Nanobody mutations against glutamyl-tRNA amidotransferase

The binder, a nanobody, covered a helical surface of glutamyl-tRNA amidotransferase from the Bacteroidota/Chlorobiota group. On this surface, small and hydrophobic side chains lay among lysines, an arginine and glutamates. All structures and changes in binding described here came from computation, with nothing measured.

Target sequence: MLIETIRKDMQKAKMAKETVKANLLSTLYAEIFTQSKSGKEMTEDDEFKIIRKFIKNADDTIALGVSEEAVTKLNEEKKILEAYLPAQLSKEKIEEIITSLVAEGKTMKEIMPYFKENHNGLYDGRMVSEIVKAKTA

Starting nanobody: QVQLVESGGGLVQPGGSLRLSCAASGSDGRLLRVGWYRQAPGEQRESVASMTSYGGIDYADSVKGRFTISRDNAKNTVALQMNSLKPEDTAVYYCHAVYLDGDDLYEYWGQGTQVTVSS

Backbone model:
């Protein structure tokens, strides 16, 4: 579970006097802790969802118009958060996978579920759809 | 050690407004998360609104656009402005806070304040 890794990284950041990282991870730790006390079992996907929401909140704050210093800090924080997420599939990797599936005779109806089952949360669904259309038109 | 005390509950007609306030005392450690939960009779306690020290705000879908959470760090208070109240909003509302002291998280709950929306 990411919560234990995040706690350990928070402690390391505090010891190293990395104040931005320590403060960010403390807040993330508190959020995951709070949601983990619900009646439902917390999954790793639930933890990723929380991290993605933190990233979205940072993006929303930047979009509202803040100081240049605040933008720099928010971008640093996003980089720290992104390191906990699974690697996103690159466009090139997505194209490679789709090309292979089309060569097997798969269609959009089969390819979209393939990505959901095998790469859930790691791709932009619109990008996948557009590439499939381009390769099957 | 932190103590949370809610105020501002009461009886209001549908369409009305209430402002809940939560005062914190004994603020040892660093406040990381604060929010409001509610519990109607026979139901589980549910999150209504929350705010993190990083300014992230979340609302339950059922209250979006009607409720607003705010925080005054100088006064150690958290408020919930509740507009366009509905009978479904009837519940005991609890203030909730999570603090970091050292490497450990501590959560605190208020005693609750009753909100009743009835004609």
């Amino acid at each position: 579970m990411l919560i234990e890794t995040i706690r350990k990284d928070m402690q390391k950041a505090k010891m190293a006097k990395e104040t931005v990282k320590a403060n960010l991870l403390s807040t993330l730790y508190a959020e995951i802790f709070t949601q983990s006390k619900s009646g439902k079992e917390m999954t790793e996907d639930d933890e990723f969802k929380i991290i993605r929401k933190f990233i979205k909140n940072a993006d929303d704050t930047i979009a509202l118009g803040v100081s240049e210093e605040a933008v720099t800090k928010l971008n640093e924080e996003k980089k720290i958060l992104e390191a906990y997420l699974p690697a996103q599939l690159s466009k090139e990797k997505i194209e490679e996978i789709i090309t292979s599936l089309v060569a097997e005779g798969k269609t959009m109806k089969e390819i979209m579920p393939y990505f959901k089952e095998n790469h859930n949360g790691l791709y932009d669904g619109r990008m996948v759809s557009e590439i499939v259309k381009a390769k099957t038109a | 050690q932190v103590q949370l005390v809610e105020s501002g509950g009461g009886l209001v007609q549908p369409g009305g407004s209430l402002r809940l306030s939560c005062a914190a005392s004994g603020s040892d450690g660093r406040l990381l998360r604060v929010g409001w939960y509610r519990q109607a009779p026979g139901e589980q306690r549910e999150s209504v609104a929350s705010m993190t020290s990083y300014g992230g705000i979340d609302y339950a879908d059922s209250v979006k656009g009607r409720f607003t959470i705010s925080r005054d760090n100088a006064k150690n208070t958290v408020a919930l402005q509740m507009n366009s109240l509905k009978p479904e909003d009837t519940a005991v509302y609890y203030c909730h806070a999570v603090y970091l002291d050292g490497d450990d998280l501590y959560e605190y709950w208020g005693q609750g304040t009753q909100v009743t929306v009835s004609s």

Residues were numbered sequentially along each chain, without an antibody numbering scheme. Each round mutated the template, the best design so far, and was judged against it.

The first round tried T52Y in CDR2, and predicted affinity decreased. The threonine had rested against target T27. Tyrosine kept that contact, reached target E31 and F54, and hydrogen-bonded to E31. However, binder R33 stopped packing against target E31 and T34, and binder K64 came near the like-charged target K56. The larger ring may have disturbed its surroundings more than its new contacts repaid.

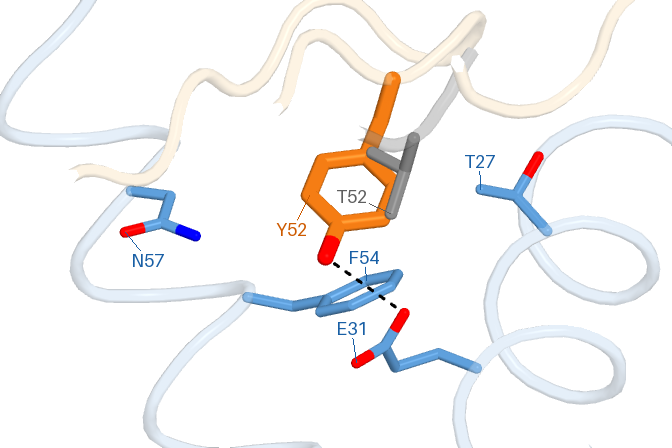
T52Y beside target T27, E31, F54 and N57, with the old side chain gray, the new one orange and target residues blue. The close-ups each come from a single predicted structure, whose polar contacts are dashed; the text goes by what most predictions agree on, which may be fewer bonds.

With L32V in CDR1, predicted binding was weaker. Leucine had spanned target S26 and A30, whereas valine touched only A30, probably being too short to cover both.

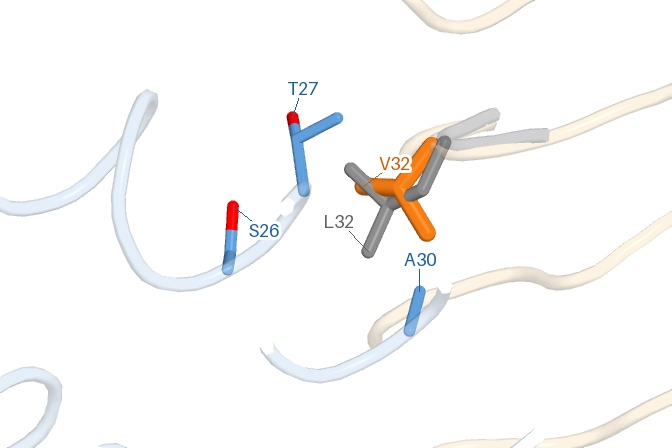
L32V with target S26, T27 and A30.

D103S in CDR3 was predicted to be deleterious. The aspartate had formed a salt bridge with target K14 and hydrogen-bonded to Q11 and, through the backbone, to R7. Serine merely lay against Q11, and the bridge from binder D104 to target R7 also disappeared. The carboxylate seemed to anchor the loop at this basic patch.

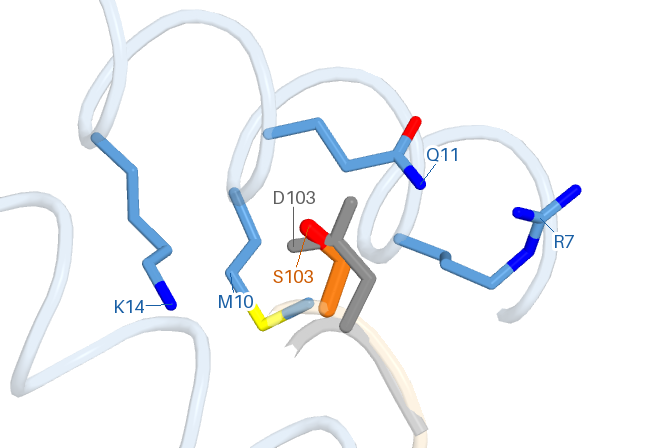
D103S near target R7, M10, Q11 and K14.

R30V in CDR1 left predicted binding essentially unchanged. Arginine had touched and hydrogen-bonded to target N23, while valine made no lasting contact. That polar interaction apparently contributed little.

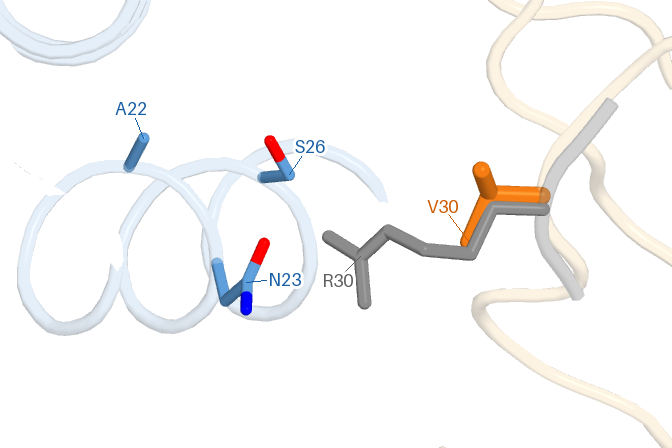
R30V alongside target A22, N23 and S26.

After L100W in CDR3, the modelled interface deteriorated sharply. Leucine had made a hydrophobic contact with target M10, but the tryptophan variant could not be placed reliably on the target. The indole was plausibly too bulky for the space.

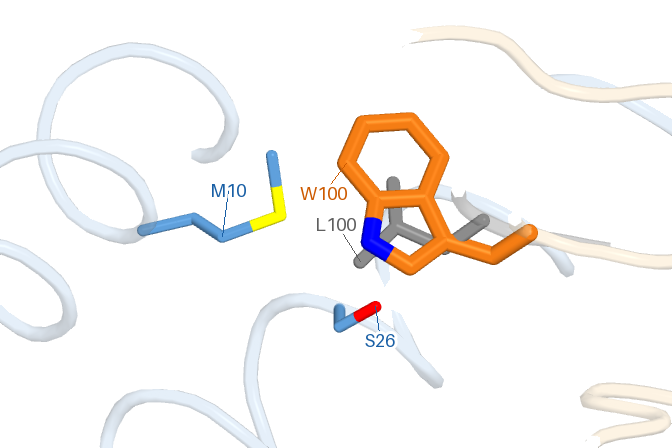
L100W with target M10 and S26.

V98F, also in CDR3, greatly reduced predicted binding. Valine had only grazed target A30 and T34, and with phenylalanine the complex had no dependable geometry. Such light contact did not necessarily mean there was room for a ring.

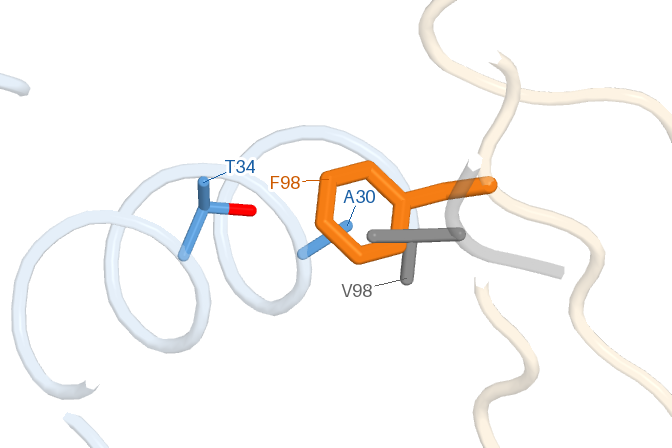
V98F facing target A30 and T34.

For L105I in CDR3, predicted affinity fell steeply. Leucine had nestled against target Y29, A30 and F33, while the isoleucine variant had no convincing bound arrangement. Since these side chains are isomers, shape was the likely issue: isoleucine branches nearer the backbone.

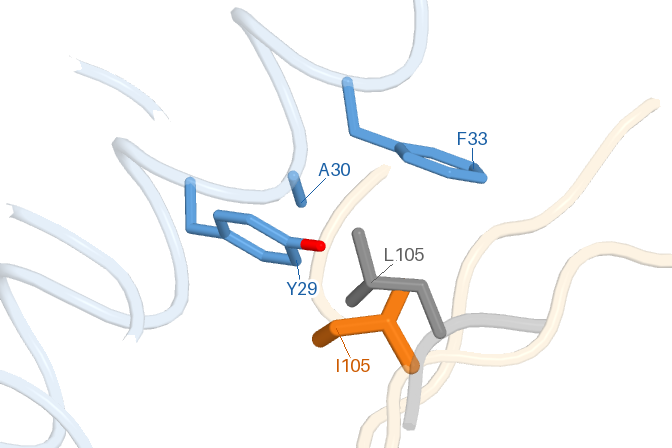
L105I by target Y29, A30 and F33.

L32M in CDR1 reduced predicted binding. Methionine kept leucine's contacts with target S26 and A30 and added T27. Elsewhere, binder V98 met target F33, and binder E107 lost its salt bridge to target K37. These contacts did not clearly explain the decline, but alongside L32V it suggested that leucine fitted better than a shorter or more flexible chain.

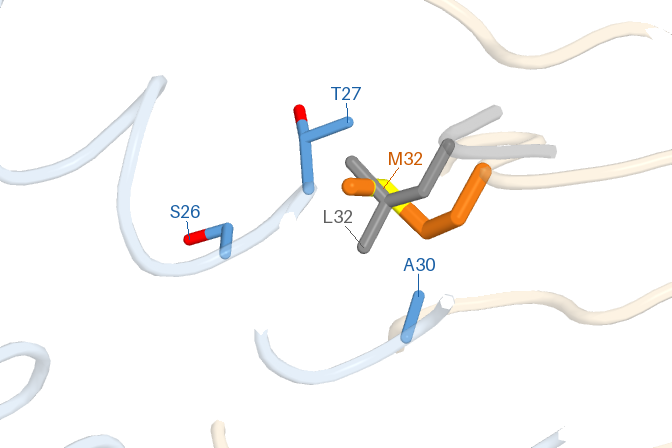
L32M next to target S26, T27 and A30.

D103G in CDR3 was predicted to be strongly deleterious. Glycine removed the side chain that had engaged target Q11 and K14, and the binder's position became uncertain. Like serine it lacked the charge, and added loop flexibility may explain its larger penalty.

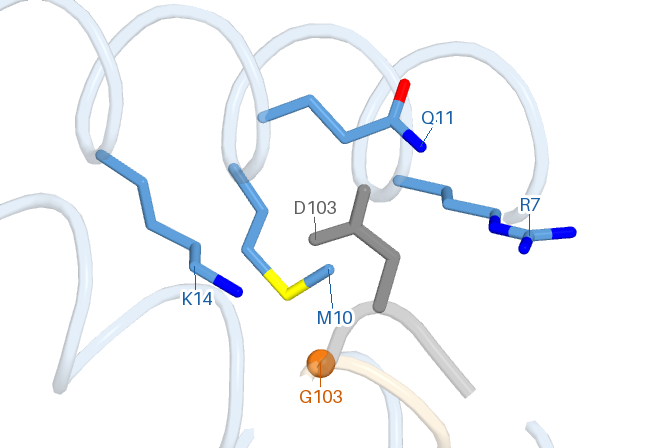
The D103G variant laid onto the template's pose, with target R7, M10, Q11 and K14.

With D58L at the edge of CDR2, predicted binding was much weaker. The aspartate had paired with target K53 while sitting near the like-charged target E31. Leucine could offer neither interaction, and no trustworthy complex emerged. The salt bridge probably mattered more than the repulsion.

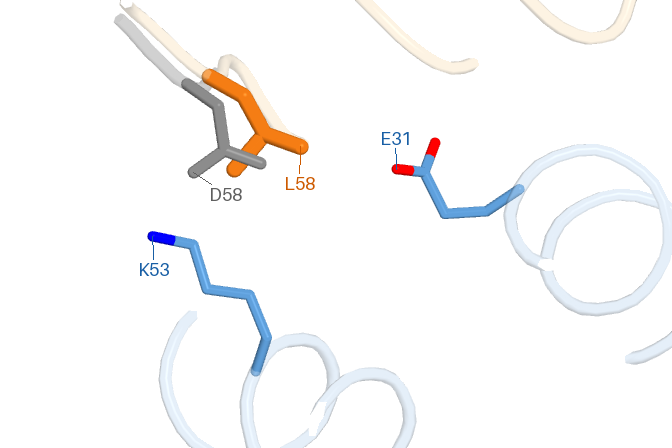
D58L with target E31 and K53.

G56T in CDR2 was predicted to be roughly neutral. Glycine had just brushed target N57, and threonine leaned against target K53. A small side chain seemed tolerable here, though its contact brought no evident benefit.

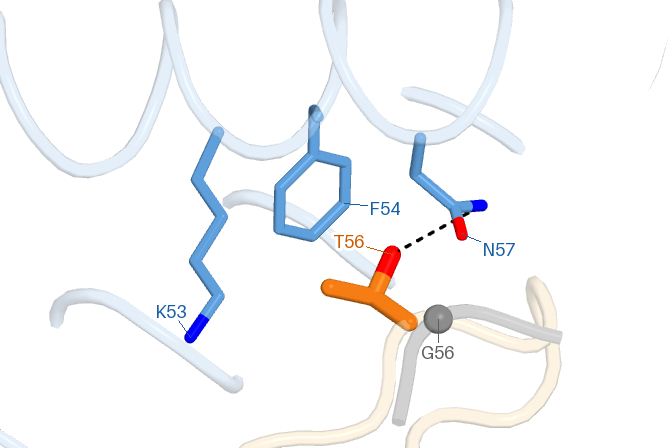
G56T near target K53, F54 and N57.

Predicted affinity decreased greatly with V98S in CDR3. Valine's light contact with target A30 and T34 gave way to an unresolved binding mode. Both a larger aromatic and a smaller polar residue had now fared poorly, so valine may have filled a tight nonpolar space or supported the loop.

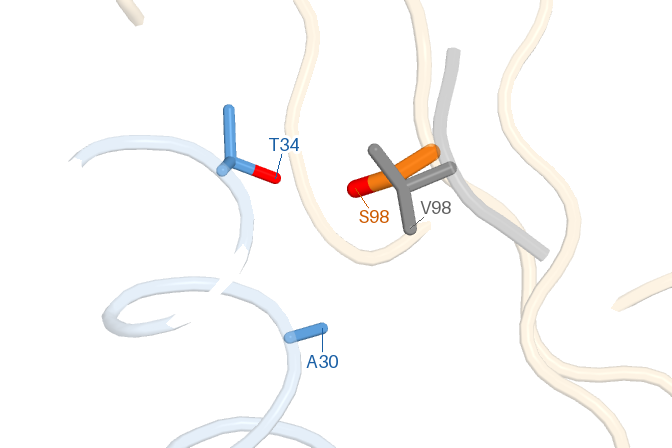
V98S opposite target A30 and T34.

R33V in CDR1 improved predicted binding. Arginine had lain against target E31 and T34, forming a salt bridge with E31, whereas valine contacted target A30. Binder V98 gained contact with target F33, and the bridge from binder E107 to target K37 was lost. Those two shifts had also accompanied L32M, so they were unlikely to explain the gain alone. A compact nonpolar group may have suited the target's alanine better than a long charged chain, which is costly to strip of water. R33V was carried forward into the template.

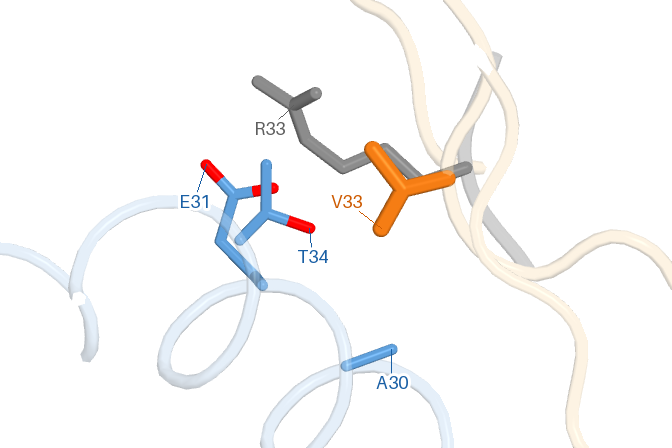
R33V with target A30, E31 and T34.

On this template, G56F in CDR2 made the modelled interface deteriorate. Where glycine had skimmed target N57, phenylalanine pressed against target F54 and N57. Binder Y54 lost contact with target F54, and binder G55 lost its backbone hydrogen bond to N57. In exchange, binder S53 hydrogen-bonded to target T27, binder Y54 did so to target E77 and the L24 backbone, and binder D58 moved clear of target E31. The mixed contacts left the cause unclear, though the ring may have displaced the loop more than threonine had.

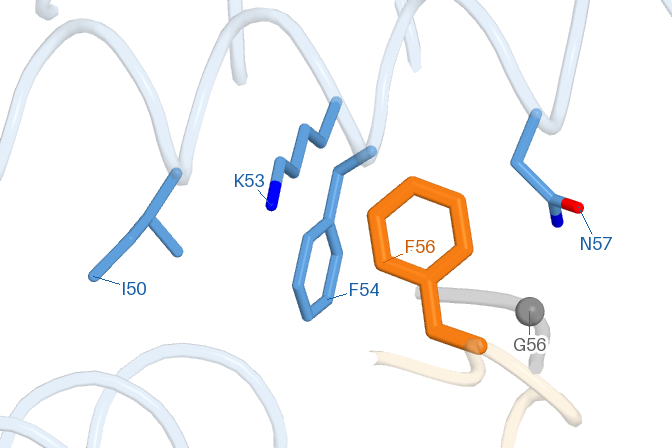
G56F among target I50, K53, F54 and N57.

Predicted affinity increased with Y54L in CDR2. Tyrosine had touched target N23, L24, T27, F54 and E77, and leucine kept L24, T27 and F54. Binder S53 gained a hydrogen bond to target T27, while binder G55 lost its bond to target N57. Leucine plausibly matched the hydrophobic part of this site without crowding its polar rim. The mutation was kept.

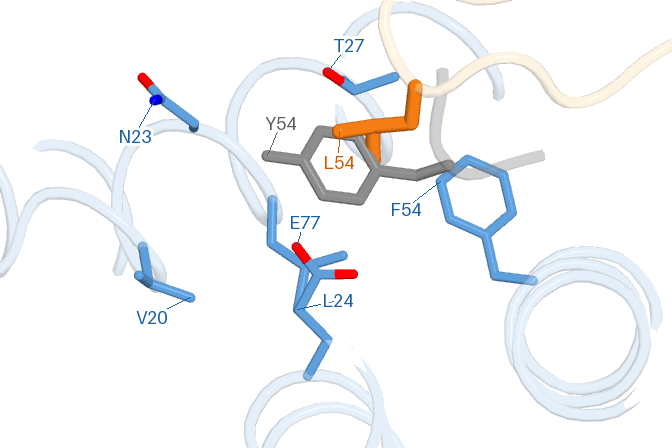
Y54L with target V20, N23, L24, T27, F54 and E77.

The best design overall combined R33V and Y54L. Its predicted binding was much stronger than that of the starting nanobody, with moderate confidence in the modelled interface.

Final nanobody: QVQLVESGGGLVQPGGSLRLSCAASGSDGRLLVVGWYRQAPGEQRESVASMTSLGGIDYADSVKGRFTISRDNAKNTVALQMNSLKPEDTAVYYCHAVYLDGDDLYEYWGQGTQVTVSS

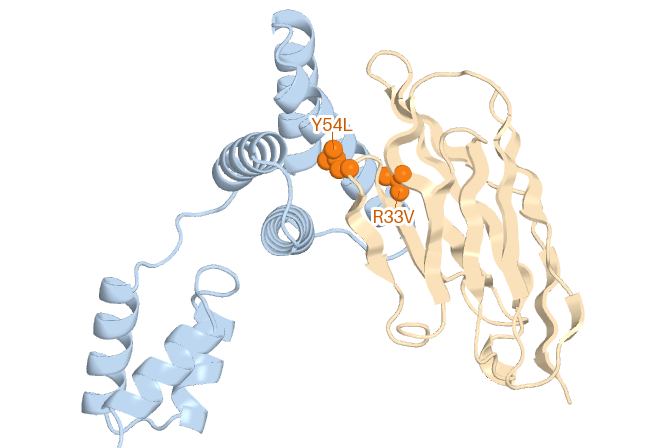
The final complex, with the target pale blue, the binder pale orange and side chains that differ from the start as orange spheres.

For this target, the predictions favored closely fitted aliphatic side chains. On the binder, these were L32 over target S26 and A30, V33 at A30, V98 at F33, L100 at M10, L105 against Y29, A30 and F33, and L54 against L24, T27 and F54. They also favored acidic residues facing the target's lysines, with binder D103 at K14 and binder D58 at K53. Binder D104 paired with target R7, although it was never mutated itself. Binder positions 30 and 56 tolerated valine and threonine, respectively.

The predictions argued against aromatic rings at binder positions 52, 56, 98 and 100, against removing the charge at 58 or 103, against serine at 98, and against even conservative replacements of L32 or L105. Extra contacts alone were a poor guide, as both mutations that improved predicted binding made a side chain smaller and more purely nonpolar.